The target is large ribosomal subunit protein uL29 from Candidatus Paceibacterota, and the binder is a nanobody.

Target sequence: MKRKDITELRAKNQTELMKMQADLQMELAKIRMERVAGKLANTRLVATLSDDLARIKTVLGQLAIATEQKETK

Starting design: QVQLVESGGGLVQPGGSLRLSCAASGFTSSIDYMAWFRQAPGKEREGVSWLNLGYTLTTYVDSVKDRFTISRHNANNTVYLQMNMLKPEDTAIYYCAASRGSQIRYLVSSMDYWGQGTQVTVSS

Computed backbone of the complex, before any changes:
């Protein structure tokens, strides 16, 4: 993930990030299932998408912590 | 040398339809994703729809889901965006984009190649 990507990602709101997470999870699931159907898996793409998903989860976790701190005055 | 060329923009009334095309050349074996972005006046460029070329997997932002359809012509690397039930808030310059390898989708900074854009205006 590029440094500009991290900056842009952190500017997204929770709803956008949750959508991006869900879409990536769906894509990974479908790519993994396509291997069973005889389509060759792109293992490099799977690894890279997994890293992207982990980054999105980290940003979501950071946002959730900030939201909880606001709510627990 | 990678080229993306958009076409199909125009002026349409609310409730109308347009079909955008993006022809890609010079890199077809190295591109994993193609996407549509849009930029409304005074706003930041935002993702609209996204396509994994190798697996024909599609996603959409919620605001266009069930109204817009991204598709691909199997014989060439032309990607379409069918836009139905158009609303004034869909008015924007629509950009075709592409990326090699993994990208976080809907991020402007993640795209490696951009078209010049095509104007879509929805007005009565």
């Amino acid at each position: 993930m590029k440094r500009k990507d991290i900056t842009e990602l952190r500017a997204k709101n929770q709803t956008e990030l949750m959508k991006m997470q869900a879409d990536l999870q769906m894509e990974l699931a479908k790519i993994r299932m396509e291997r069973v159907a005889g389509k060759l898996a792109n293992t490099r793409l799977v690894a890279t998408l997994s890293d992207d998903l982990a980054r999105i989860k980290t940003v979501l976790g950071q946002l959730a912590i900030a939201t909880e701190q606001k709510e627990t005055k | 040398q990678v080229q993306l060329v958009e076409s199909g923009g125009g002026l349409v009334q609310p409730g109308g339809s347009l079909r955008l095309s993006c022809a890609a050349s010079g890199f077809t074996s190295s591109i994993d994703y193609m996407a549509w972005f849009r930029q409304a006046p005074g706003k930041e460029r935002e993702g609209v729809s996204w396509l994994n070329l190798g697996y024909t997997l599609t996603t959409y932002v919620d605001s266009v889901k069930d109204r817009f359809t991204i598709s691909r012509h199997n014989a060439n690397n032309t990607v379409y965006l069918q836009m139905n039930m158009l609303k004034p808030e869909d008015t924007a310059i629509y950009y075709c984009a592409a990326s090699r390898g993994s990208q976080i989708r809907y991020l402007v900074s993640s795209m490696d190649y951009w078209g010049q854009g095509t104007q879509v205006t929805v007005s009565s």

Numbering runs sequentially along each chain rather than following an antibody scheme. All structures and binding outcomes here are computed, not measured.

The nanobody sits against a mostly helical surface. Its CDR3 loop meets acidic target residues D5, E8, E27 and D52, along with hydrophobic L9, M20 and I56. CDR2 lies along the target's D23 to E34, while binder framework residues Y60 and D62 hold target K19. Every swap is made in the incumbent, the best design so far, and judged against it.

## Design 1: position 105

What does R to K at position 105, in CDR3, do? The swap is predicted to be helpful. Arginine touched target D23 and E27, and lysine keeps only the salt bridge to E27. Elsewhere, binder D32 gains a salt bridge to target R44 and binder Y106 settles against target L24, though some other contacts lapse. The slimmer side chain may let its neighbors seat better. This design becomes the incumbent.

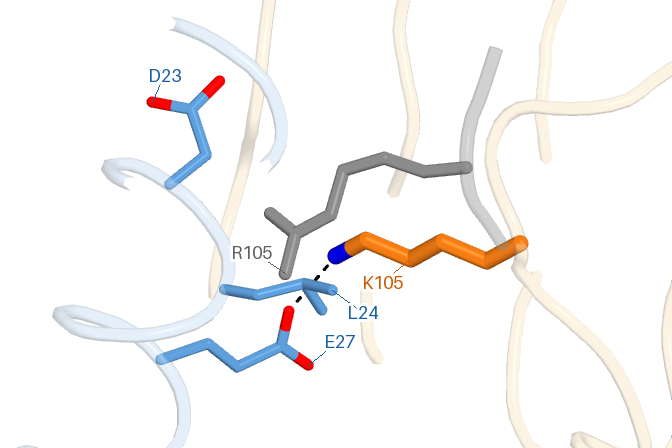
R to K at position 105 beside target D23, L24 and E27, with the old side chain gray, the new one orange and target residues blue. Each close-up shows one of several predicted models, with close polar atoms joined by dashes; some don't hold up in repeat predictions, and the text doesn't count them.

## Design 2: positions 32 and 101

What follows from D to A at position 32, in CDR1, with G to D at position 101, in CDR3? Predicted affinity decreases sharply, and no reliable binding pose emerges. Alanine cannot form D32's salt bridge to target R44, and aspartate puts a charge where glycine only grazed target R44, L45 and T48. Either could be responsible.

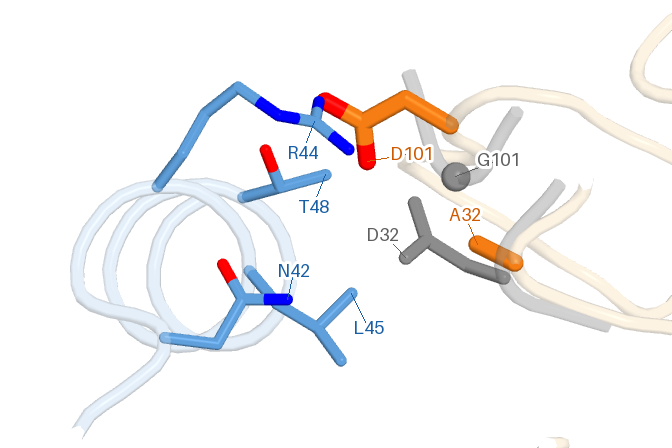
D to A at position 32 and G to D at position 101, overlaid on the earlier pose near target N42, R44, L45 and T48.

## Design 3: positions 55, 57 and 111

How do Y to I at position 55, L to F at position 57 and M to Y at position 111 fare together? The combination is computed to be favorable. In CDR2, I55 gives up tyrosine's contacts with target K39 and N42, stays against I31 and E34, and gains packing and a backbone hydrogen bond with K30. F57 lies on target M26 and E27, where leucine touched E27, K30 and I31. Position 111, in CDR3, makes no lasting contact either way. Hydrophobic groups plausibly suit this helix face, but the credit cannot be divided. All three swaps carry forward.

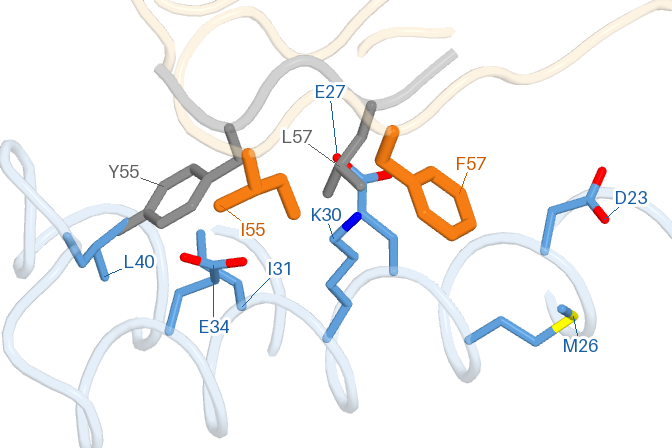
Y to I at position 55 and L to F at position 57, along target M26, E27, K30, I31 and E34.

## Design 4: positions 106, 107 and 109

What happens in CDR3 with Y to F at position 106, L to N at position 107 and S to T at position 109? The set is predicted to be highly damaging. F106 lacks the hydroxyl of tyrosine, which hydrogen-bonded to the backbone of target M20. N107 trades packing on target D5, E8 and L9 for a hydrogen bond to E8, and T109 loses serine's hydrogen bonds to D5 and E8. With so much disturbed, this design cannot single out a cause.

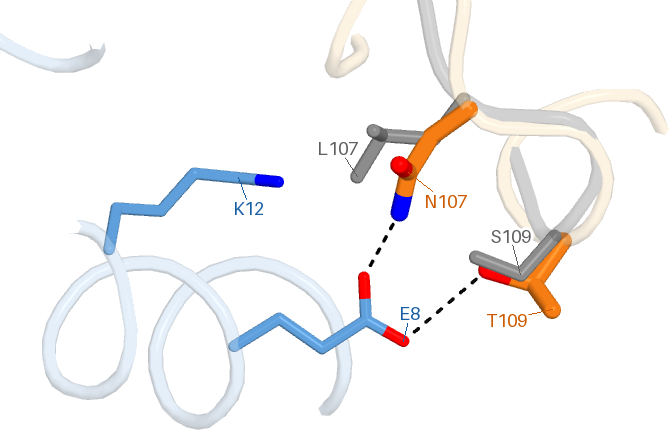
S to T at position 109 and L to N at position 107 near target E8 and K12, with the old binder overlaid on the new pose.

## Design 5: position 106

How does Y to I at position 106 fare alone? It is expected to reduce affinity greatly. Isoleucine still touches target M20 but cannot hydrogen-bond to its backbone, and binder I104 loses contact with target R55. The site seems to need more than hydrophobic bulk, perhaps a ring with a polar group.

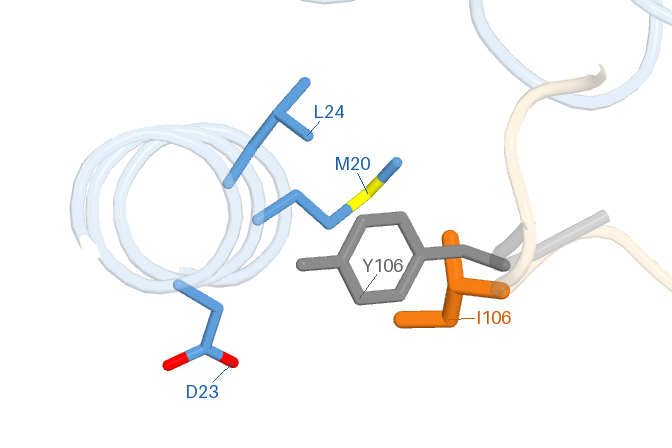
Y to I at position 106 beside target M20, D23 and L24.

## Design 6: position 55

What about I to M at position 55? The swap is predicted to be harmless, with no clear gain. Methionine keeps isoleucine's contacts with target K30, I31 and E34 and also reaches E27. Either aliphatic side chain appears able to cover this patch, and the incumbent keeps isoleucine.

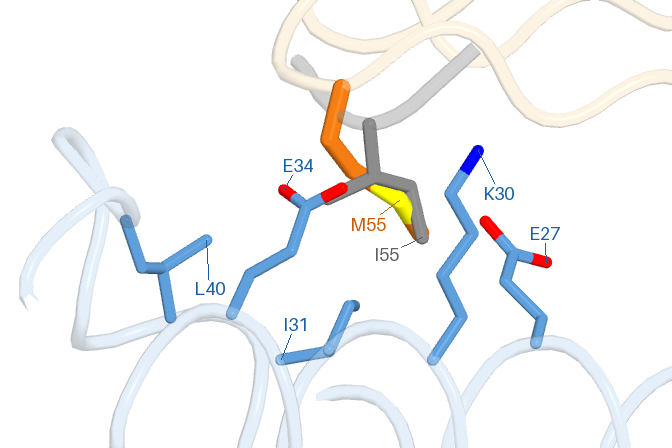
I to M at position 55 beside target E27, K30, I31 and E34.

## Design 7: position 57

What is the effect of F to A at position 57? Predicted affinity decreases. Alanine still touches target E27 but no longer reaches M26. Aromatic rings pack well against methionine, so the lost cover is a likely cause. F57 stays.

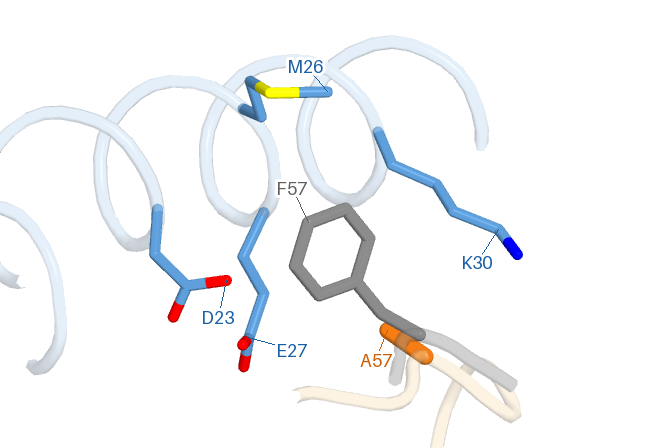
F to A at position 57 near target D23, M26, E27 and K30.

## Design 8: position 107

What does L to N at position 107 do by itself? It is computed to be strongly unfavorable, leaving no trustworthy pose. Leucine nestled among target D5, E8 and L9, and a polar amide is probably a poor partner for L9 and the carbon stems of the acids. This swap alone could account for the result of design 4.

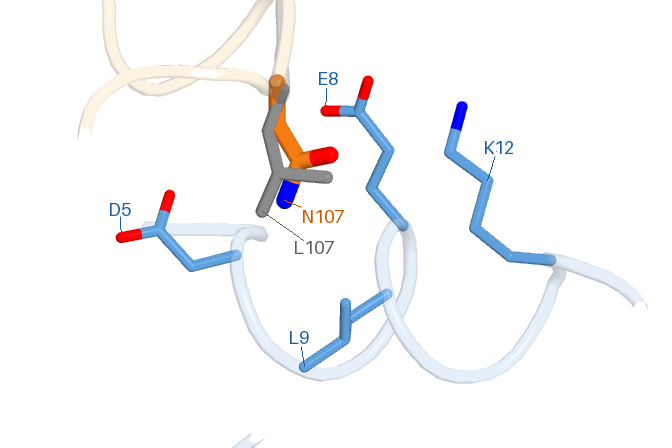
L to N at position 107, overlaid on the earlier pose near target D5, E8, L9 and K12.

## Design 9: positions 52 and 110

How does N to Y at position 52, in CDR2, combine with S to N at position 110, in CDR3? The pair is predicted to be very harmful, and the binder finds no convincing placement. N52 hydrogen-bonded to target E27, whereas S110 only brushed target D5. That casts suspicion on position 52 without proving it.

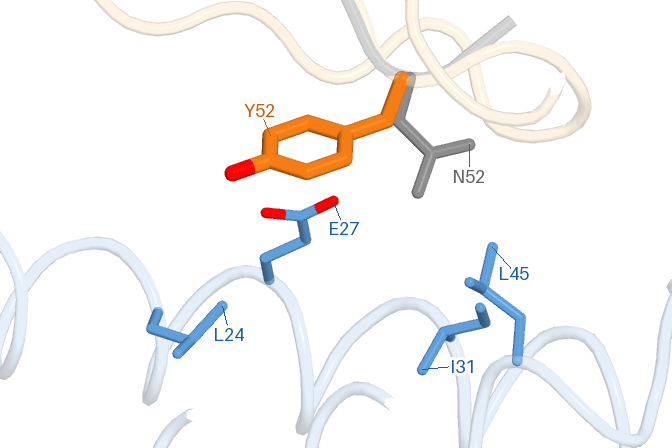
N to Y at position 52, overlaid on the earlier pose near target L24, E27, I31 and L45.

## Design 10: positions 103 and 106

What comes of Q to S at position 103 with Y to H at position 106? Predicted affinity increases. S103 hydrogen-bonds to target D5, which glutamine scarcely touched. H106 gives up the bond to target M20's backbone but lies against M20, D23 and L24 and hydrogen-bonds to D23. Binder K105 also gains contact with target L24. Both new side chains offer hydrogen bonds to acids, which may explain the gain, though neither swap is tested alone. Both enter the incumbent.

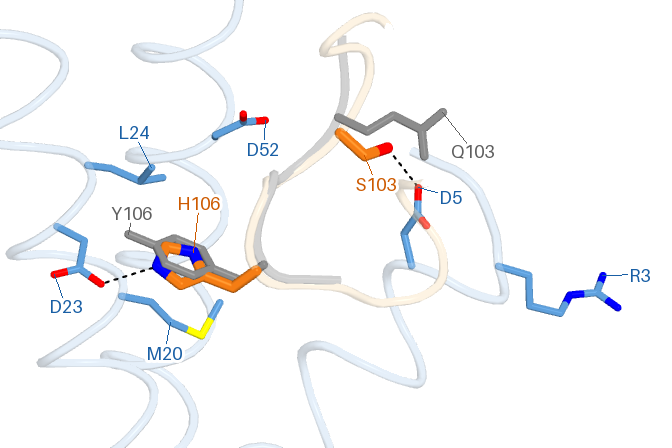
Y to H at position 106 and Q to S at position 103, near target D5, M20, D23, L24 and D52.

## Design 11: position 101

What does G to L at position 101 bring? The swap is predicted to be tolerated, leaving the design about level. L101 rests on target L45 and T48 and makes a backbone hydrogen bond to R44. These added contacts do not explain the flat result, and glycine stays.

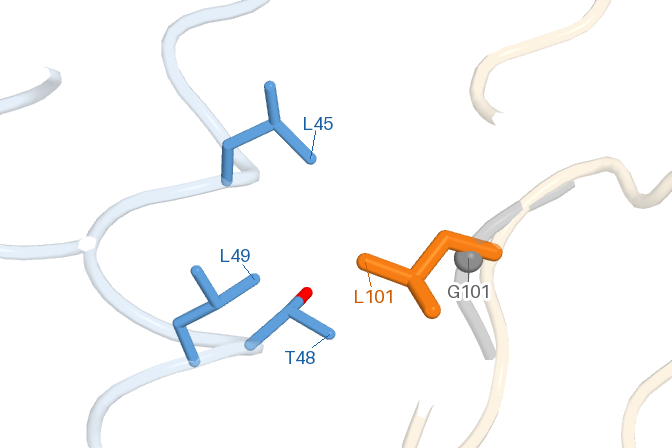
G to L at position 101 beside target L45, T48 and L49.

## Design 12: positions 59, 106 and 107

Where do T to R at position 59, H to V at position 106 and L to K at position 107 lead? Together they are expected to reduce affinity severely, with no dependable pose. Arginine replaces a small CDR2 residue lying on target D23, valine cannot hydrogen-bond to D23 as histidine did, and lysine brings charge beside target L9. The last two echo designs 5 and 8, but the blame cannot be separated.

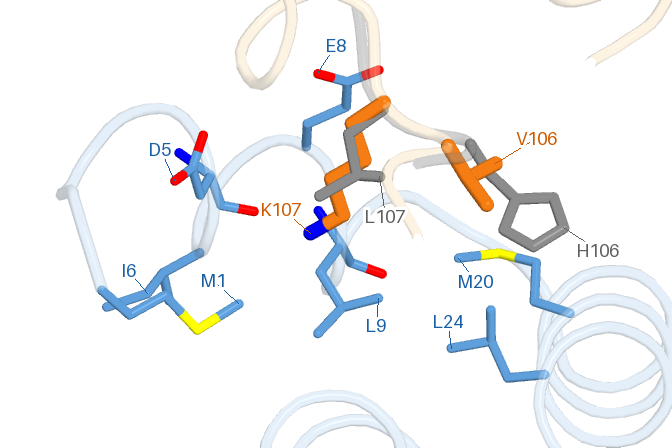
H to V at position 106 and L to K at position 107, overlaid on the earlier pose near target D5, E8, L9, M20 and L24.

## Design 13: position 52

How does N to Y at position 52 fare alone? It is predicted to be severely damaging, again without a credible pose. Asparagine hydrogen-bonds to target E27, which binder Y33 and K105 also engage, and a large ring probably cannot fit this crowded spot. Design 9's result therefore needs no contribution from position 110.

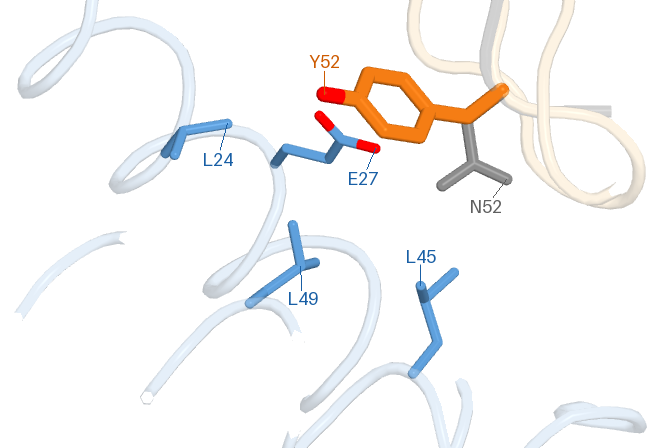
N to Y at position 52, overlaid on the earlier pose near target L24, E27, L45 and L49.

## Design 14: position 107

What results from L to Y at position 107? The swap is computed to be unfavorable. Tyrosine keeps leucine's partners and extends to target K12 and M20, but binder V108 and S109 lose their backbone hydrogen bonds to target E8. The larger ring may push the loop out of position, outweighing the contacts gained. Leucine stays.

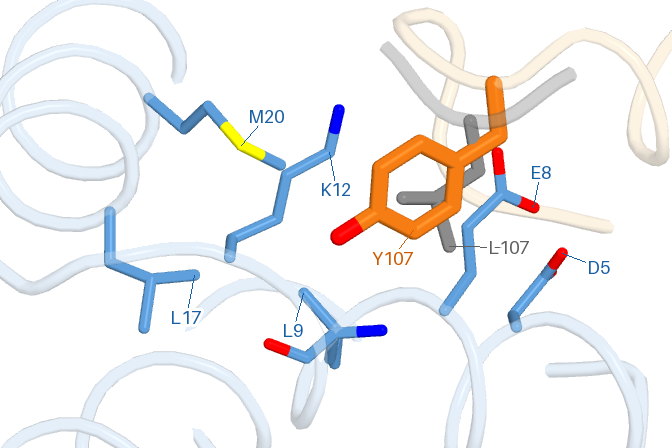
L to Y at position 107 among target D5, E8, L9, K12 and M20.

## Design 15: position 101

And G to S at position 101? Predicted affinity is essentially unchanged. Glycine only skims target R44 and T48, and serine forms no persistent contact. With design 11, this suggests that uncharged swaps matter little here. The incumbent stands.

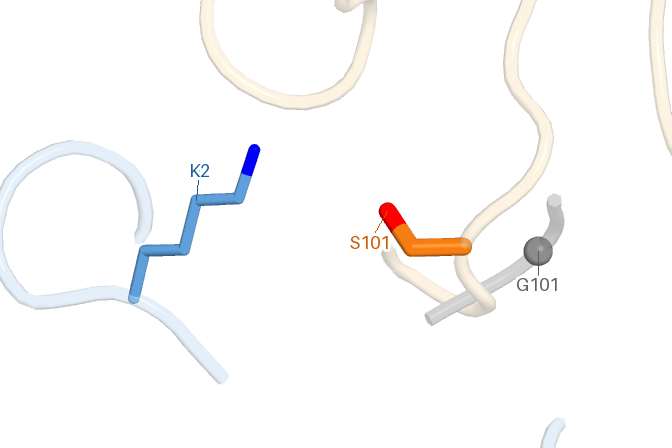
G to S at position 101, shown with target K2.

## Design 16: positions 55 and 105

What happens with I to Y at position 55 and K to R at position 105, both starting residues? The pair is predicted to be very harmful. Y55 keeps isoleucine's packing and adds a hydrogen bond to target E27. R105 keeps the E27 salt bridge but loses lysine's packing on target L24 and E27. Meanwhile binder Y33 lets go of E27, and binder D32 loses its bond to target N42. The bulkier pair may disturb the network around E27, though neither swap is isolated here.

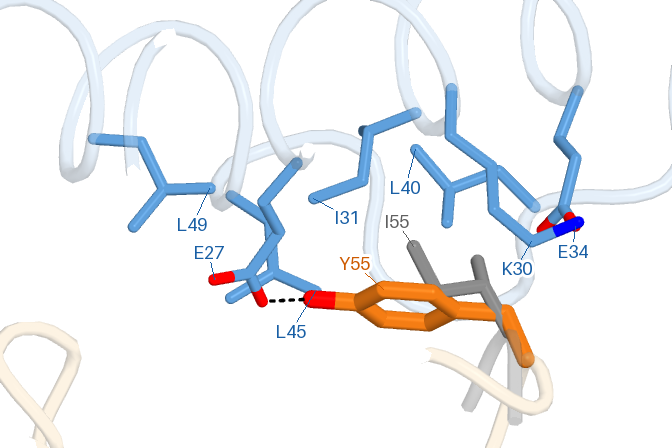
I to Y at position 55 near target E27, K30, I31 and E34.

## What the target wants

Design 10 is the overall best. It carries I55, F57, S103, K105, H106 and Y111, and is predicted to bind far better than the start, with moderate confidence in the modelled interface.

Final design: QVQLVESGGGLVQPGGSLRLSCAASGFTSSIDYMAWFRQAPGKEREGVSWLNLGITFTTYVDSVKDRFTISRHNANNTVYLQMNMLKPEDTAIYYCAASRGSSIKHLVSSYDYWGQGTQVTVSS

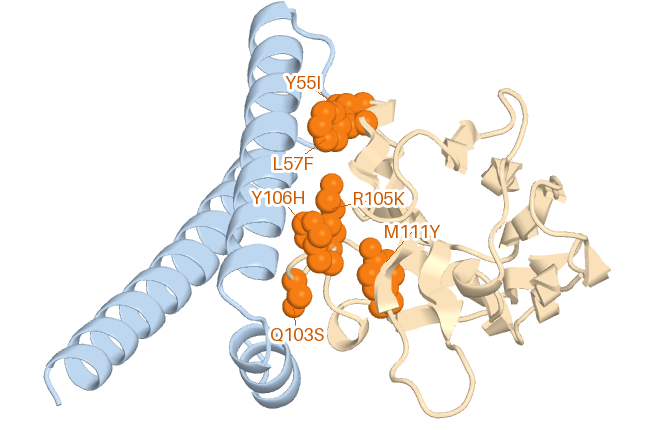
The whole final complex, with the target pale blue, the binder pale orange and side chains that differ from the start as orange spheres.

The predictions favor a snug polar network around target E27, formed by binder Y33, a compact N52 and lysine rather than arginine at position 105. Beside it, they favor isoleucine or methionine at position 55 over target I31, and phenylalanine rather than alanine at position 57 over target M26.

In CDR3, they favor leucine at position 107 against target L9, and a hydrogen-bonding ring at position 106 beside target M20 and D23. Binder S103, V108's backbone and S109 supply hydrogen bonds to target D5 and E8, and I104 covers target L9 and I56. Salt bridges from binder D32 to target R44 and from binder D62 to target K19 round out the interface, though none of these supporting residues is tested alone. Position 101 accepts glycine, serine or leucine.

The predictions argue against bulk at position 52, a purely aliphatic residue at position 106, and a polar or oversized one at position 107. Extra contacts alone are no guarantee of higher predicted affinity, especially when they cost neighboring hydrogen bonds.